# Engineering a nanobody against a Ferrovibrio nuclear transport factor 2 family protein

The surface this nanobody covers on its target, a nuclear transport factor 2 family protein from Ferrovibrio, combines helix and sheet. Helices present alanines, a tyrosine and charged side chains, while neighboring strands offer a largely hydrophobic patch. All structures and binding effects described here are computed predictions, not experimental measurements.

Target sequence: MSRAVLDSYYAALRAGDFATLERLLTPDVCVQYDGPADVLPWSGRHDGFAGYRRFLTLVREALELVEMVPDATVTEGEWIVMMGRGVWRARSSGREIRVGSTNAFRFRDGLIAEYRVYTDTAAFAALLSSQ

Starting nanobody: EVQLQESGGGLVQAGGSLRLSCAASGRTFSTYFMGWFRQAPGKEREFVAEIEGDDGKTYYADSVKGRFTISRDNAKNTVYLQMNSLKPEDTAVYYCAAVRSFWGQYAYWGQGTQVTVSS

Backbone model:
Amino acid sequence: MSRAVLDSYYAALRAGDFATLERLLTPDVCVQYDGPADVLPWSGRHDGFAGYRRFLTLVREALELVEMVPDATVTEGEWIVMMGRGVWRARSSGREIRVGSTNAFRFRDGLIAEYRVYTDTAAFAALLSSQ
Amino acid sequence: EVQLQESGGGLVQAGGSLRLSCAASGRTFSTYFMGWFRQAPGKEREFVAEIEGDDGKTYYADSVKGRFTISRDNAKNTVYLQMNSLKPEDTAVYYCAAVRSFWGQYAYWGQGTQVTVSS
Repeated sequence: MSRAVLDSYYAALRAGDFATLERLLTPDVCVQYDGPADVLPWSGRHDGFAGYRRFLTLVREALELVEMVPDATVTEGEWIVMMGRGVWRARSSGREIRVGSTNAFRFRDGLIAEYRVYTDTAAFAALLSSQ
Repeated sequence: EVQLQESGGGLVQAGGSLRLSCAASGRTFSTYFMGWFRQAPGKEREFVAEIEGDDGKTYYADSVKGRFTISRDNAKNTVYLQMNSLKPEDTAVYYCAAVRSFWGQYAYWGQGTQVTVSS
């Protein structure tokens, strides 16, 4: 059940299908990204579908995900945690970094209720602070 | 990294069929998510269909379900879109696209092929 929802979530995300994305999230969904907000403006907590869309927009305006290699998926209780390694490109400079990321999803009633991102925010801050 | 070239577009009468092909260059074709998008004049580009690399799972926009079929031939590095029961509203430029990351958005795009469905 939850894995199928997560698969549908990523397919909708790849497709830009925001109507489907909204149906896969709880109304009170939250996104958490722990990072320095002055350099990574998508940092912090984002609530609701409007918050989720704002988070996604900020990331996509600054960064392009060039490649992602999945490493592992772990399921524990309400959580599905996906680990991988990615190549990210800053749209402003064309410079790239390679970092690991962990994307954790908490499910409630078969929908995504929480999304947390853990990654090398120091590497992203350095990437975007170029002169 | 991957280059994409669409073919198979053209003029077809409503109710007819057409098959689009997308040739991909690159050694890792089988691991890419491959998709078809379309853009009608004055409209935003919209998703049509997607096929996953290793598992072969497919996804379709509601407007084309039951009429369009995406498939891939990994030996030929080619993805296909079989379009049946075509309607005038299917008229658009059709783009093949690819992404390696299930987390990301489609990053590699073909030049597009025109499909025109006459009434």

In the starting model, the binder's Phe33, Glu50 and Tyr106 gather around target Arg14, and framework residues Phe37 and Phe47 cover target Ala15. Binder residues 100 to 103, in the third complementarity-determining region (CDR3), reach the strands. Each variant is built from and compared with the current lead, the best design so far.

## 1. Tyr106Asn

Tyr106Asn, in CDR3, is predicted to bind worse than the starting design. The tyrosine lies against target Arg14, whereas the asparagine variant cannot be placed reliably. A small amide probably cannot replace the broad surface that a ring offers arginine.

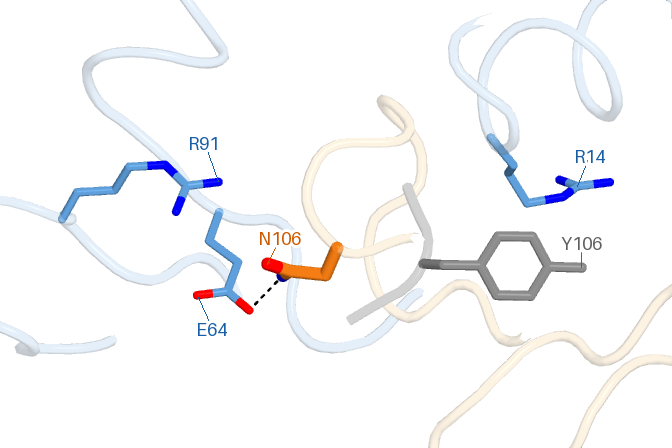
Tyr106Asn, with the old side chain in gray, the new one in orange, and target Arg14, Glu64 and Arg91 in blue. Throughout, dashed lines are the polar contacts of just the one model drawn; only those that persist from model to model count as bonds in the text.

## 2. Glu52Tyr

Glu52Tyr, in CDR2, leaves predicted affinity essentially unchanged and is not adopted here. Glutamate only grazes target Arg14, and tyrosine only grazes target Pro70, so one marginal contact replaces another.

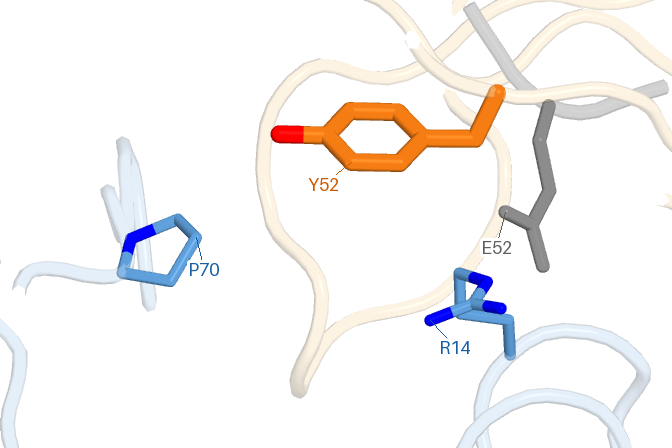
Glu52Tyr with target Arg14 and Pro70.

## 3. Tyr59Trp

With Tyr59Trp, in CDR2, predicted affinity decreases sharply. Tyrosine rests on target Ala11, but the tryptophan variant has no dependable binding geometry. The larger indole may not fit so close to the helix.

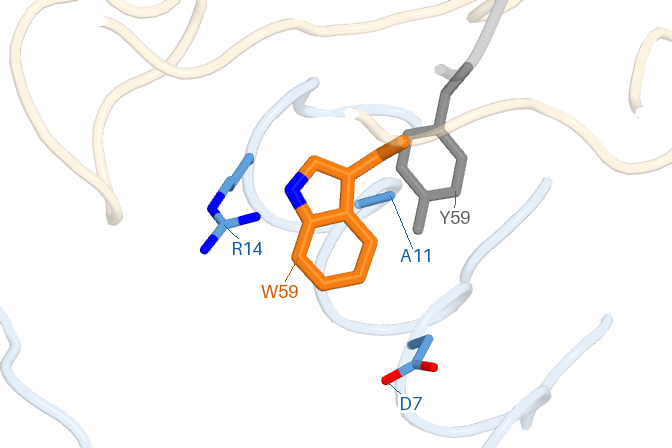
Tyr59Trp with target Asp7, Ala11 and Arg14.

## 4. Tyr59Lys

Tyr59Lys ranks worse than the starting design. How this variant docks is uncertain, but a flexible, charged chain is plausibly a poorer cover for the methyl group of target Ala11 than a flat ring.

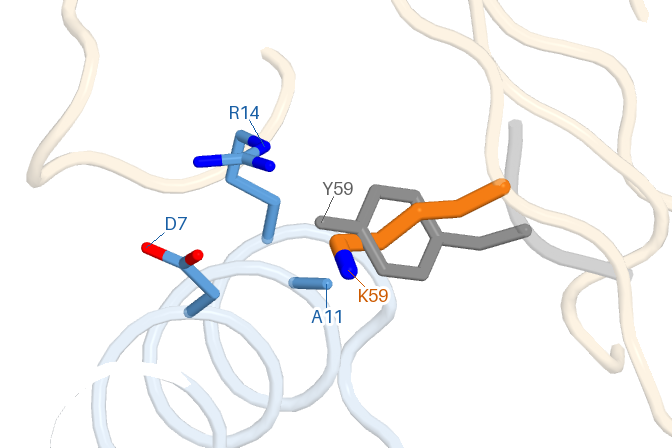
Tyr59Lys with target Asp7, Ala11 and Arg14.

## 5. Glu50Ile

Glu50Ile, in CDR2, is predicted to destabilize the complex severely. Glutamate forms a salt bridge with target Arg14, which isoleucine cannot do. The variant has no trustworthy placement, so the lost charge pairing is a likely cause rather than a demonstrated one.

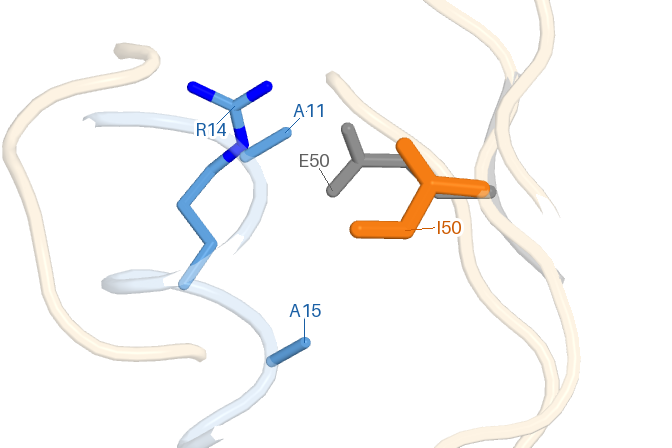
Glu50Ile, superimposed on the earlier design's pose, with target Ala11, Arg14 and Ala15.

## 6. Ser101Thr

Ser101Thr, in the binder's CDR3, scores about level with the starting design, which remains the current lead. Serine touches target Leu65 and Met68, while threonine touches Glu67 and Met68, and binder Phe102 loses contact with target Pro70. The added methyl seems to redistribute packing without net benefit.

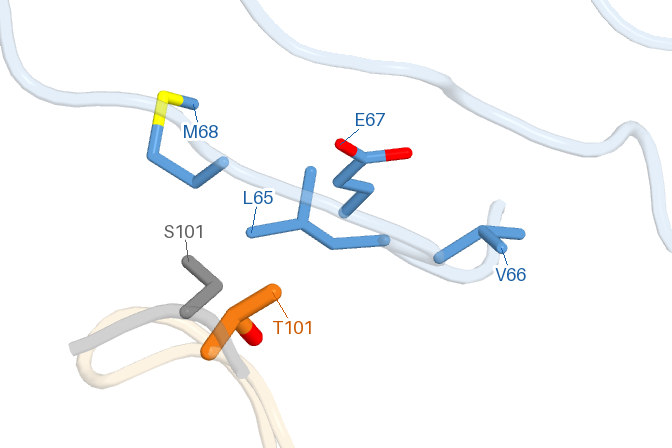
Ser101Thr with target Leu65, Val66, Glu67 and Met68.

## 7. Ser101Ala+Phe102Tyr

Ser101Ala+Phe102Tyr is predicted to bind far better and becomes the current lead. Alanine keeps serine's contacts with target Leu65 and Met68 and adds Glu67. Tyrosine preserves phenylalanine's packing against target Tyr10, Pro70 and Met82, along with its backbone hydrogen bond to Arg14. It adds a hydrogen bond to target Asp7 and a main-chain pairing with Met68.

The new hydroxyl and a closer fit against the strand may both help, but neither substitution is tested alone, so the gain belongs to the pair.

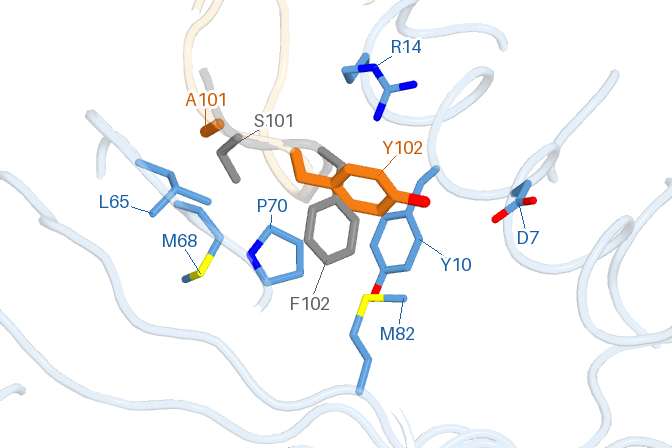
Ser101Ala+Phe102Tyr with target Asp7, Tyr10, Arg14, Leu65, Met68, Pro70 and Met82.

## 8. Gln105Glu

Gln105Glu, in CDR3, scores below the current lead. Glutamine lies against target Arg60 and hydrogen-bonds to it, while glutamate forms salt bridges with both Arg60 and Arg91. A main-chain hydrogen bond appears between binder Arg100 and target Met68, and another disappears between binder Tyr106 and target Arg14. The new salt bridges may not repay the cost of stripping water from a carboxylate.

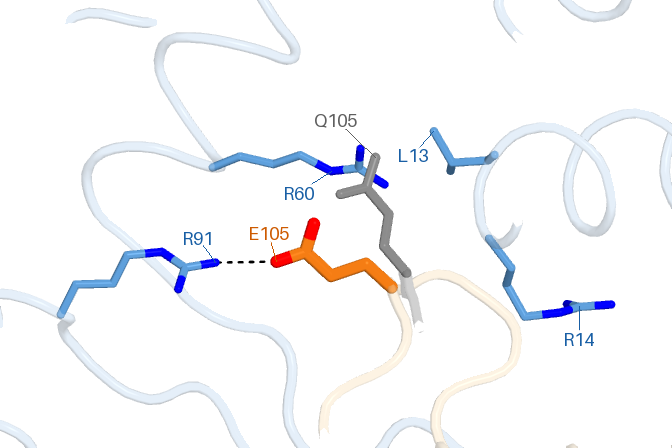
Gln105Glu with target Leu13, Arg14, Arg60 and Arg91.

## 9. Trp103Phe

Predicted affinity decreases with Trp103Phe, in CDR3. Tryptophan spans target Tyr10, Met68, Met82, Met83, Gly84, Ser101 and Asn103. Phenylalanine gains target Leu13 and Leu65 but gives up Met83, Gly84 and Ser101, and binder Tyr102 trades target Met82 for Met68. The smaller ring apparently fills this patch less well.

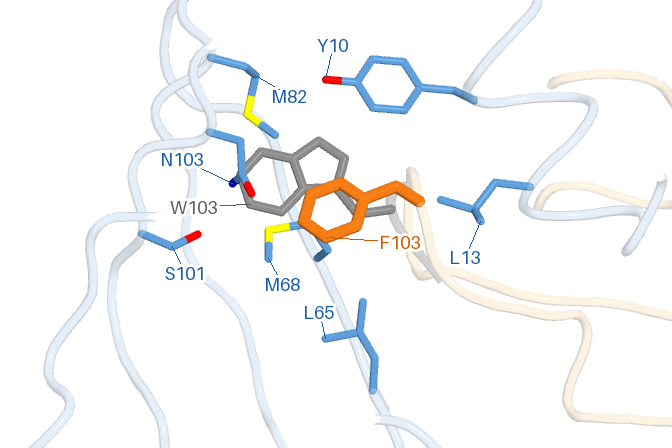
Trp103Phe with target Tyr10, Leu13, Leu65, Met68, Met82, Ser101 and Asn103.

## 10. Tyr59Phe+Ala101Gln

Tyr59Phe+Ala101Gln ranks worse than the current lead. Phenylalanine retains target Ala11 and adds Asp7 and Ser8. Glutamine leaves target Leu65 and hydrogen-bonds to the Met68 backbone, while binder Tyr102 loses its own bond to that backbone and its contact with target Pro70. Binder Trp103 exchanges target Met83 for Pro70. The longer glutamine may disturb the loop, although the two effects are not separated.

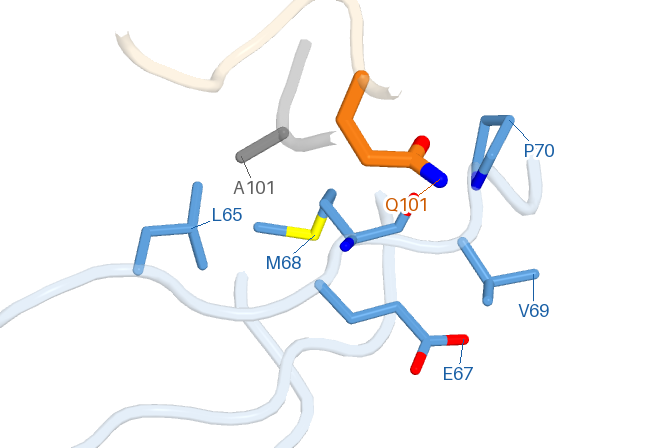
Ala101Gln with target Leu65, Glu67, Met68, Val69 and Pro70.

## 11. Tyr106Arg

Tyr106Arg is predicted to bind far worse. In the current lead, tyrosine both covers target Arg14 and shares a main-chain hydrogen bond with it. The arginine variant yields no reliable complex, perhaps because it removes the ring and brings two positive charges together.

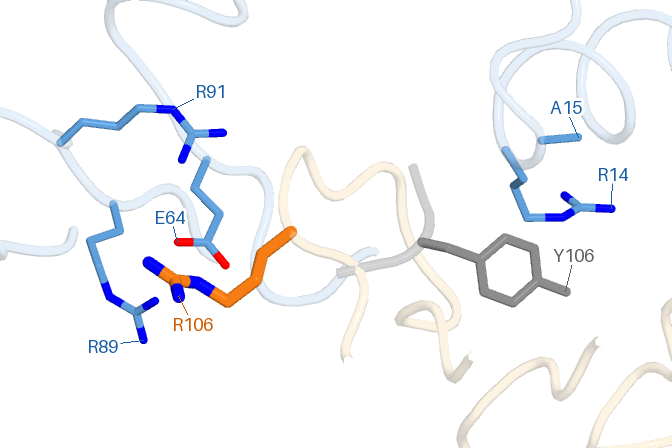
Tyr106Arg, superimposed on the earlier design's pose, with target Arg14, Ala15, Glu64, Arg89 and Arg91.

## 12. Phe33Ile+Tyr106Trp

Phe33Ile+Tyr106Trp, spanning CDR1 and CDR3, is predicted to destabilize the complex. Both new side chains still meet target Arg14, tryptophan hydrogen-bonds to its backbone, and binder Glu52 gains a salt bridge to it. However, binder Phe37 loses target Ala15, Tyr102 loses its main-chain bond to target Met68, and Trp103 loses target Ser101. Reshaping this cluster may unsettle the wider interface, and either substitution could be responsible.

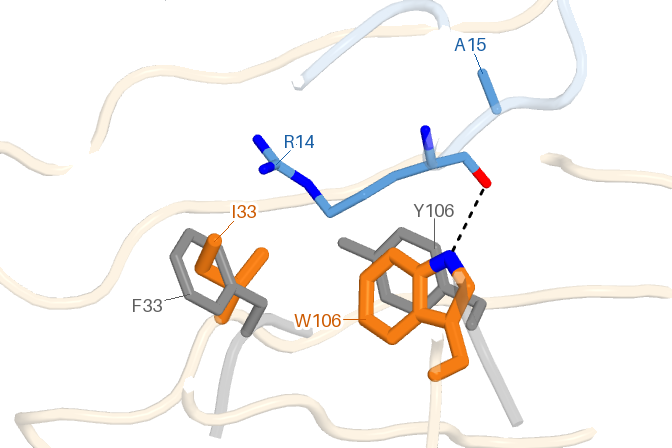
Phe33Ile+Tyr106Trp with target Arg14 and Ala15.

## 13. Val99Thr

With Val99Thr, in CDR3, predicted affinity increases, and the variant becomes the current lead. Valine sits against target Arg14, which the similarly sized but polar threonine hardly reaches. Binder Arg100 gains a main-chain hydrogen bond with target Met68, while Tyr106 loses its bond to target Arg14 and Trp103 loses target Met83 and Ser101. The same exchange of hydrogen bonds accompanies the unfavorable Gln105Glu, so it does not by itself explain the gain.

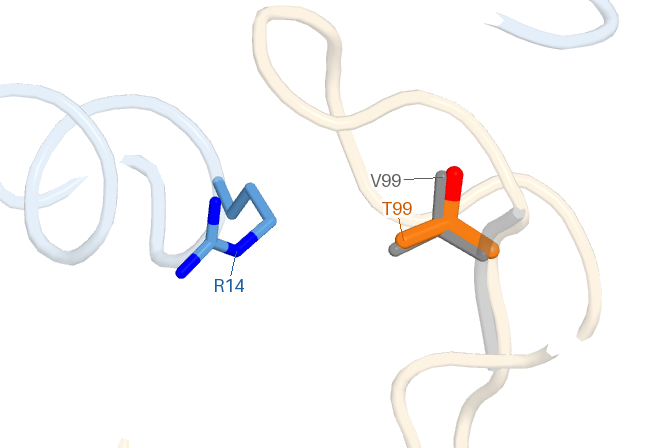
Val99Thr with target Arg14.

## 14. Glu52Tyr

Glu52Tyr, now made alongside Thr99, Ala101 and Tyr102, scores above the current lead and replaces it. As before, a glancing contact with target Arg14 gives way to one with Pro70. Binder Glu50 also loses packing against Arg14 but keeps its salt bridge. These contacts do not account for the improvement, though the contrast with variant 2 suggests that the effect depends on the surrounding sequence.

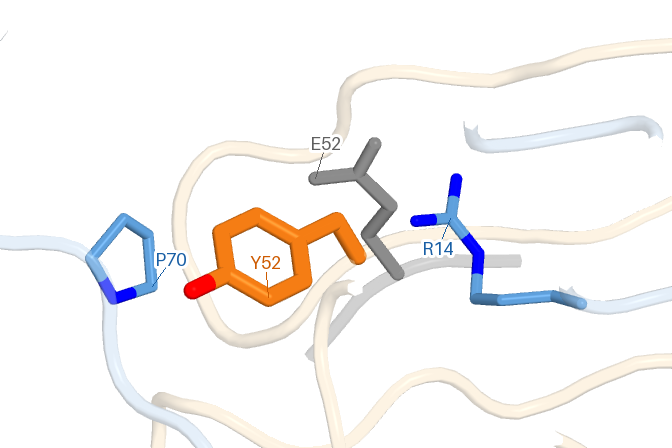
Glu52Tyr with target Arg14 and Pro70.

## 15. Tyr52Leu

Tyr52Leu ranks worse, so tyrosine stays. Leucine brushes target Arg14 instead of Pro70. Elsewhere, binder Phe33 loses target Arg14, Tyr102 shifts its packing from target Met68 to Arg14, and Trp103 regains target Met83 and Ser101. With so little direct contact, position 52 may act through its neighbors.

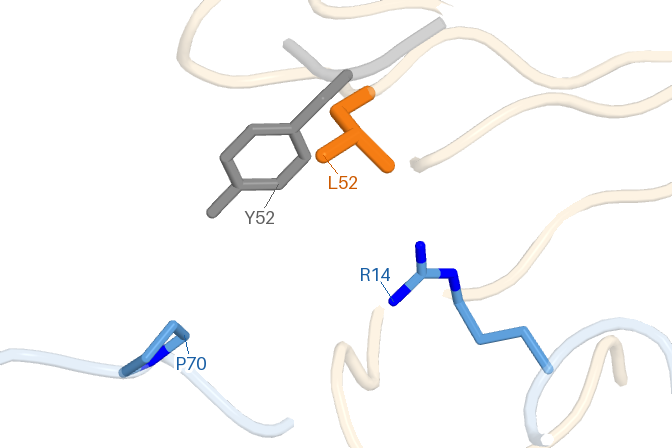
Tyr52Leu with target Arg14 and Pro70.

## 16. Gln105Pro

Gln105Pro is predicted to bind about as well as the current lead and is not carried forward. Proline stays against target Arg60 without glutamine's hydrogen bond, and binder Trp103 regains target Ser101. That hydrogen bond therefore appears dispensable, or readily compensated.

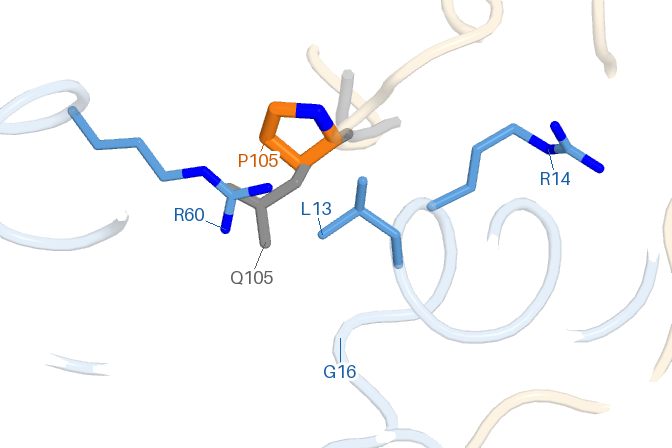
Gln105Pro with target Leu13, Arg14, Gly16 and Arg60.

## 17. Ser30Lys+Tyr59Phe

Ser30Lys+Tyr59Phe ranks about even with the current lead, which is retained. Neither serine nor lysine at position 30, in CDR1, touches the target consistently. Phenylalanine keeps target Ala11 and adds Asp7. Unless the substitutions offset each other, the hydroxyl of binder Tyr59 contributes little.

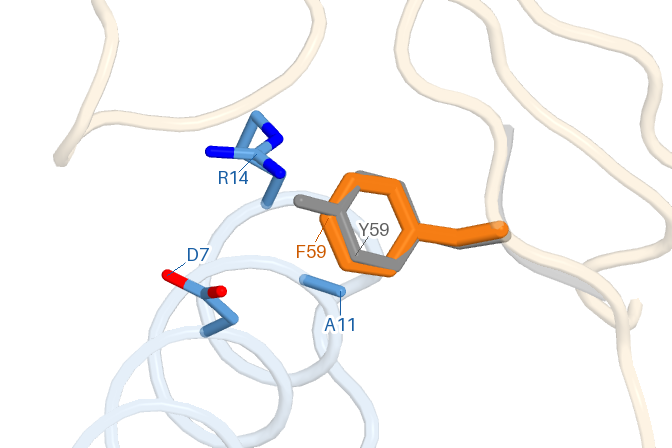
Tyr59Phe with target Asp7, Ala11 and Arg14.

## The resulting design

The best design is variant 14, which carries Glu52Tyr+Val99Thr+Ser101Ala+Phe102Tyr. It is predicted to bind far better than the starting nanobody, and its interface is modelled with confidence.

Final sequence: EVQLQESGGGLVQAGGSLRLSCAASGRTFSTYFMGWFRQAPGKEREFVAEIYGDDGKTYYADSVKGRFTISRDNAKNTVYLQMNSLKPEDTAVYYCAATRAYWGQYAYWGQGTQVTVSS

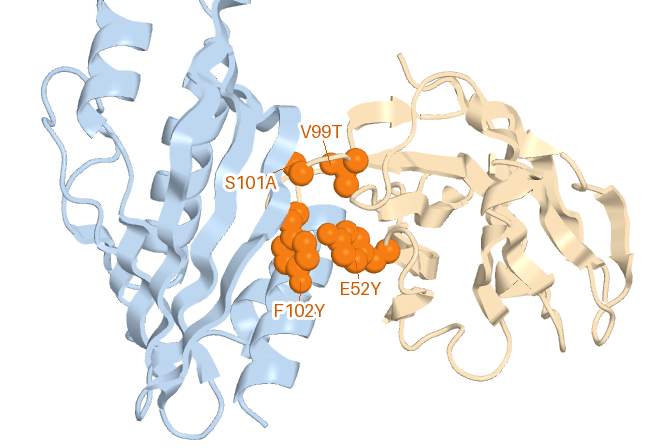
The whole final complex, with the target in pale blue, the binder in pale orange and the side chains that differ from the start as orange spheres.

## What this target wants from a binder

On the helical side, the predictions favor surrounding target Arg14 with an acid at binder position 50 and aromatic rings at 33 and 106. Binder Phe37 and Phe47 cover target Ala15, although neither is varied. Target Ala11 is best matched by a single ring at binder position 59, tyrosine or probably phenylalanine.

Along the strands, they favor a small residue at binder position 101 paired with Tyr102, the large indole of Trp103, and a CDR3 backbone hydrogen-bonded to target Met68. A neutral residue at binder position 105 suits target Arg60. In this setting, binder Thr99 and Tyr52 are also preferred despite scant direct contact.

The predictions argue against a hydrophobic replacement for binder Glu50, tryptophan or lysine at 59, a smaller ring at 103, glutamate at 105, and asparagine or arginine at 106. An added salt bridge or hydrogen bond does not ensure higher predicted affinity, and should be weighed against what shifts elsewhere in the interface.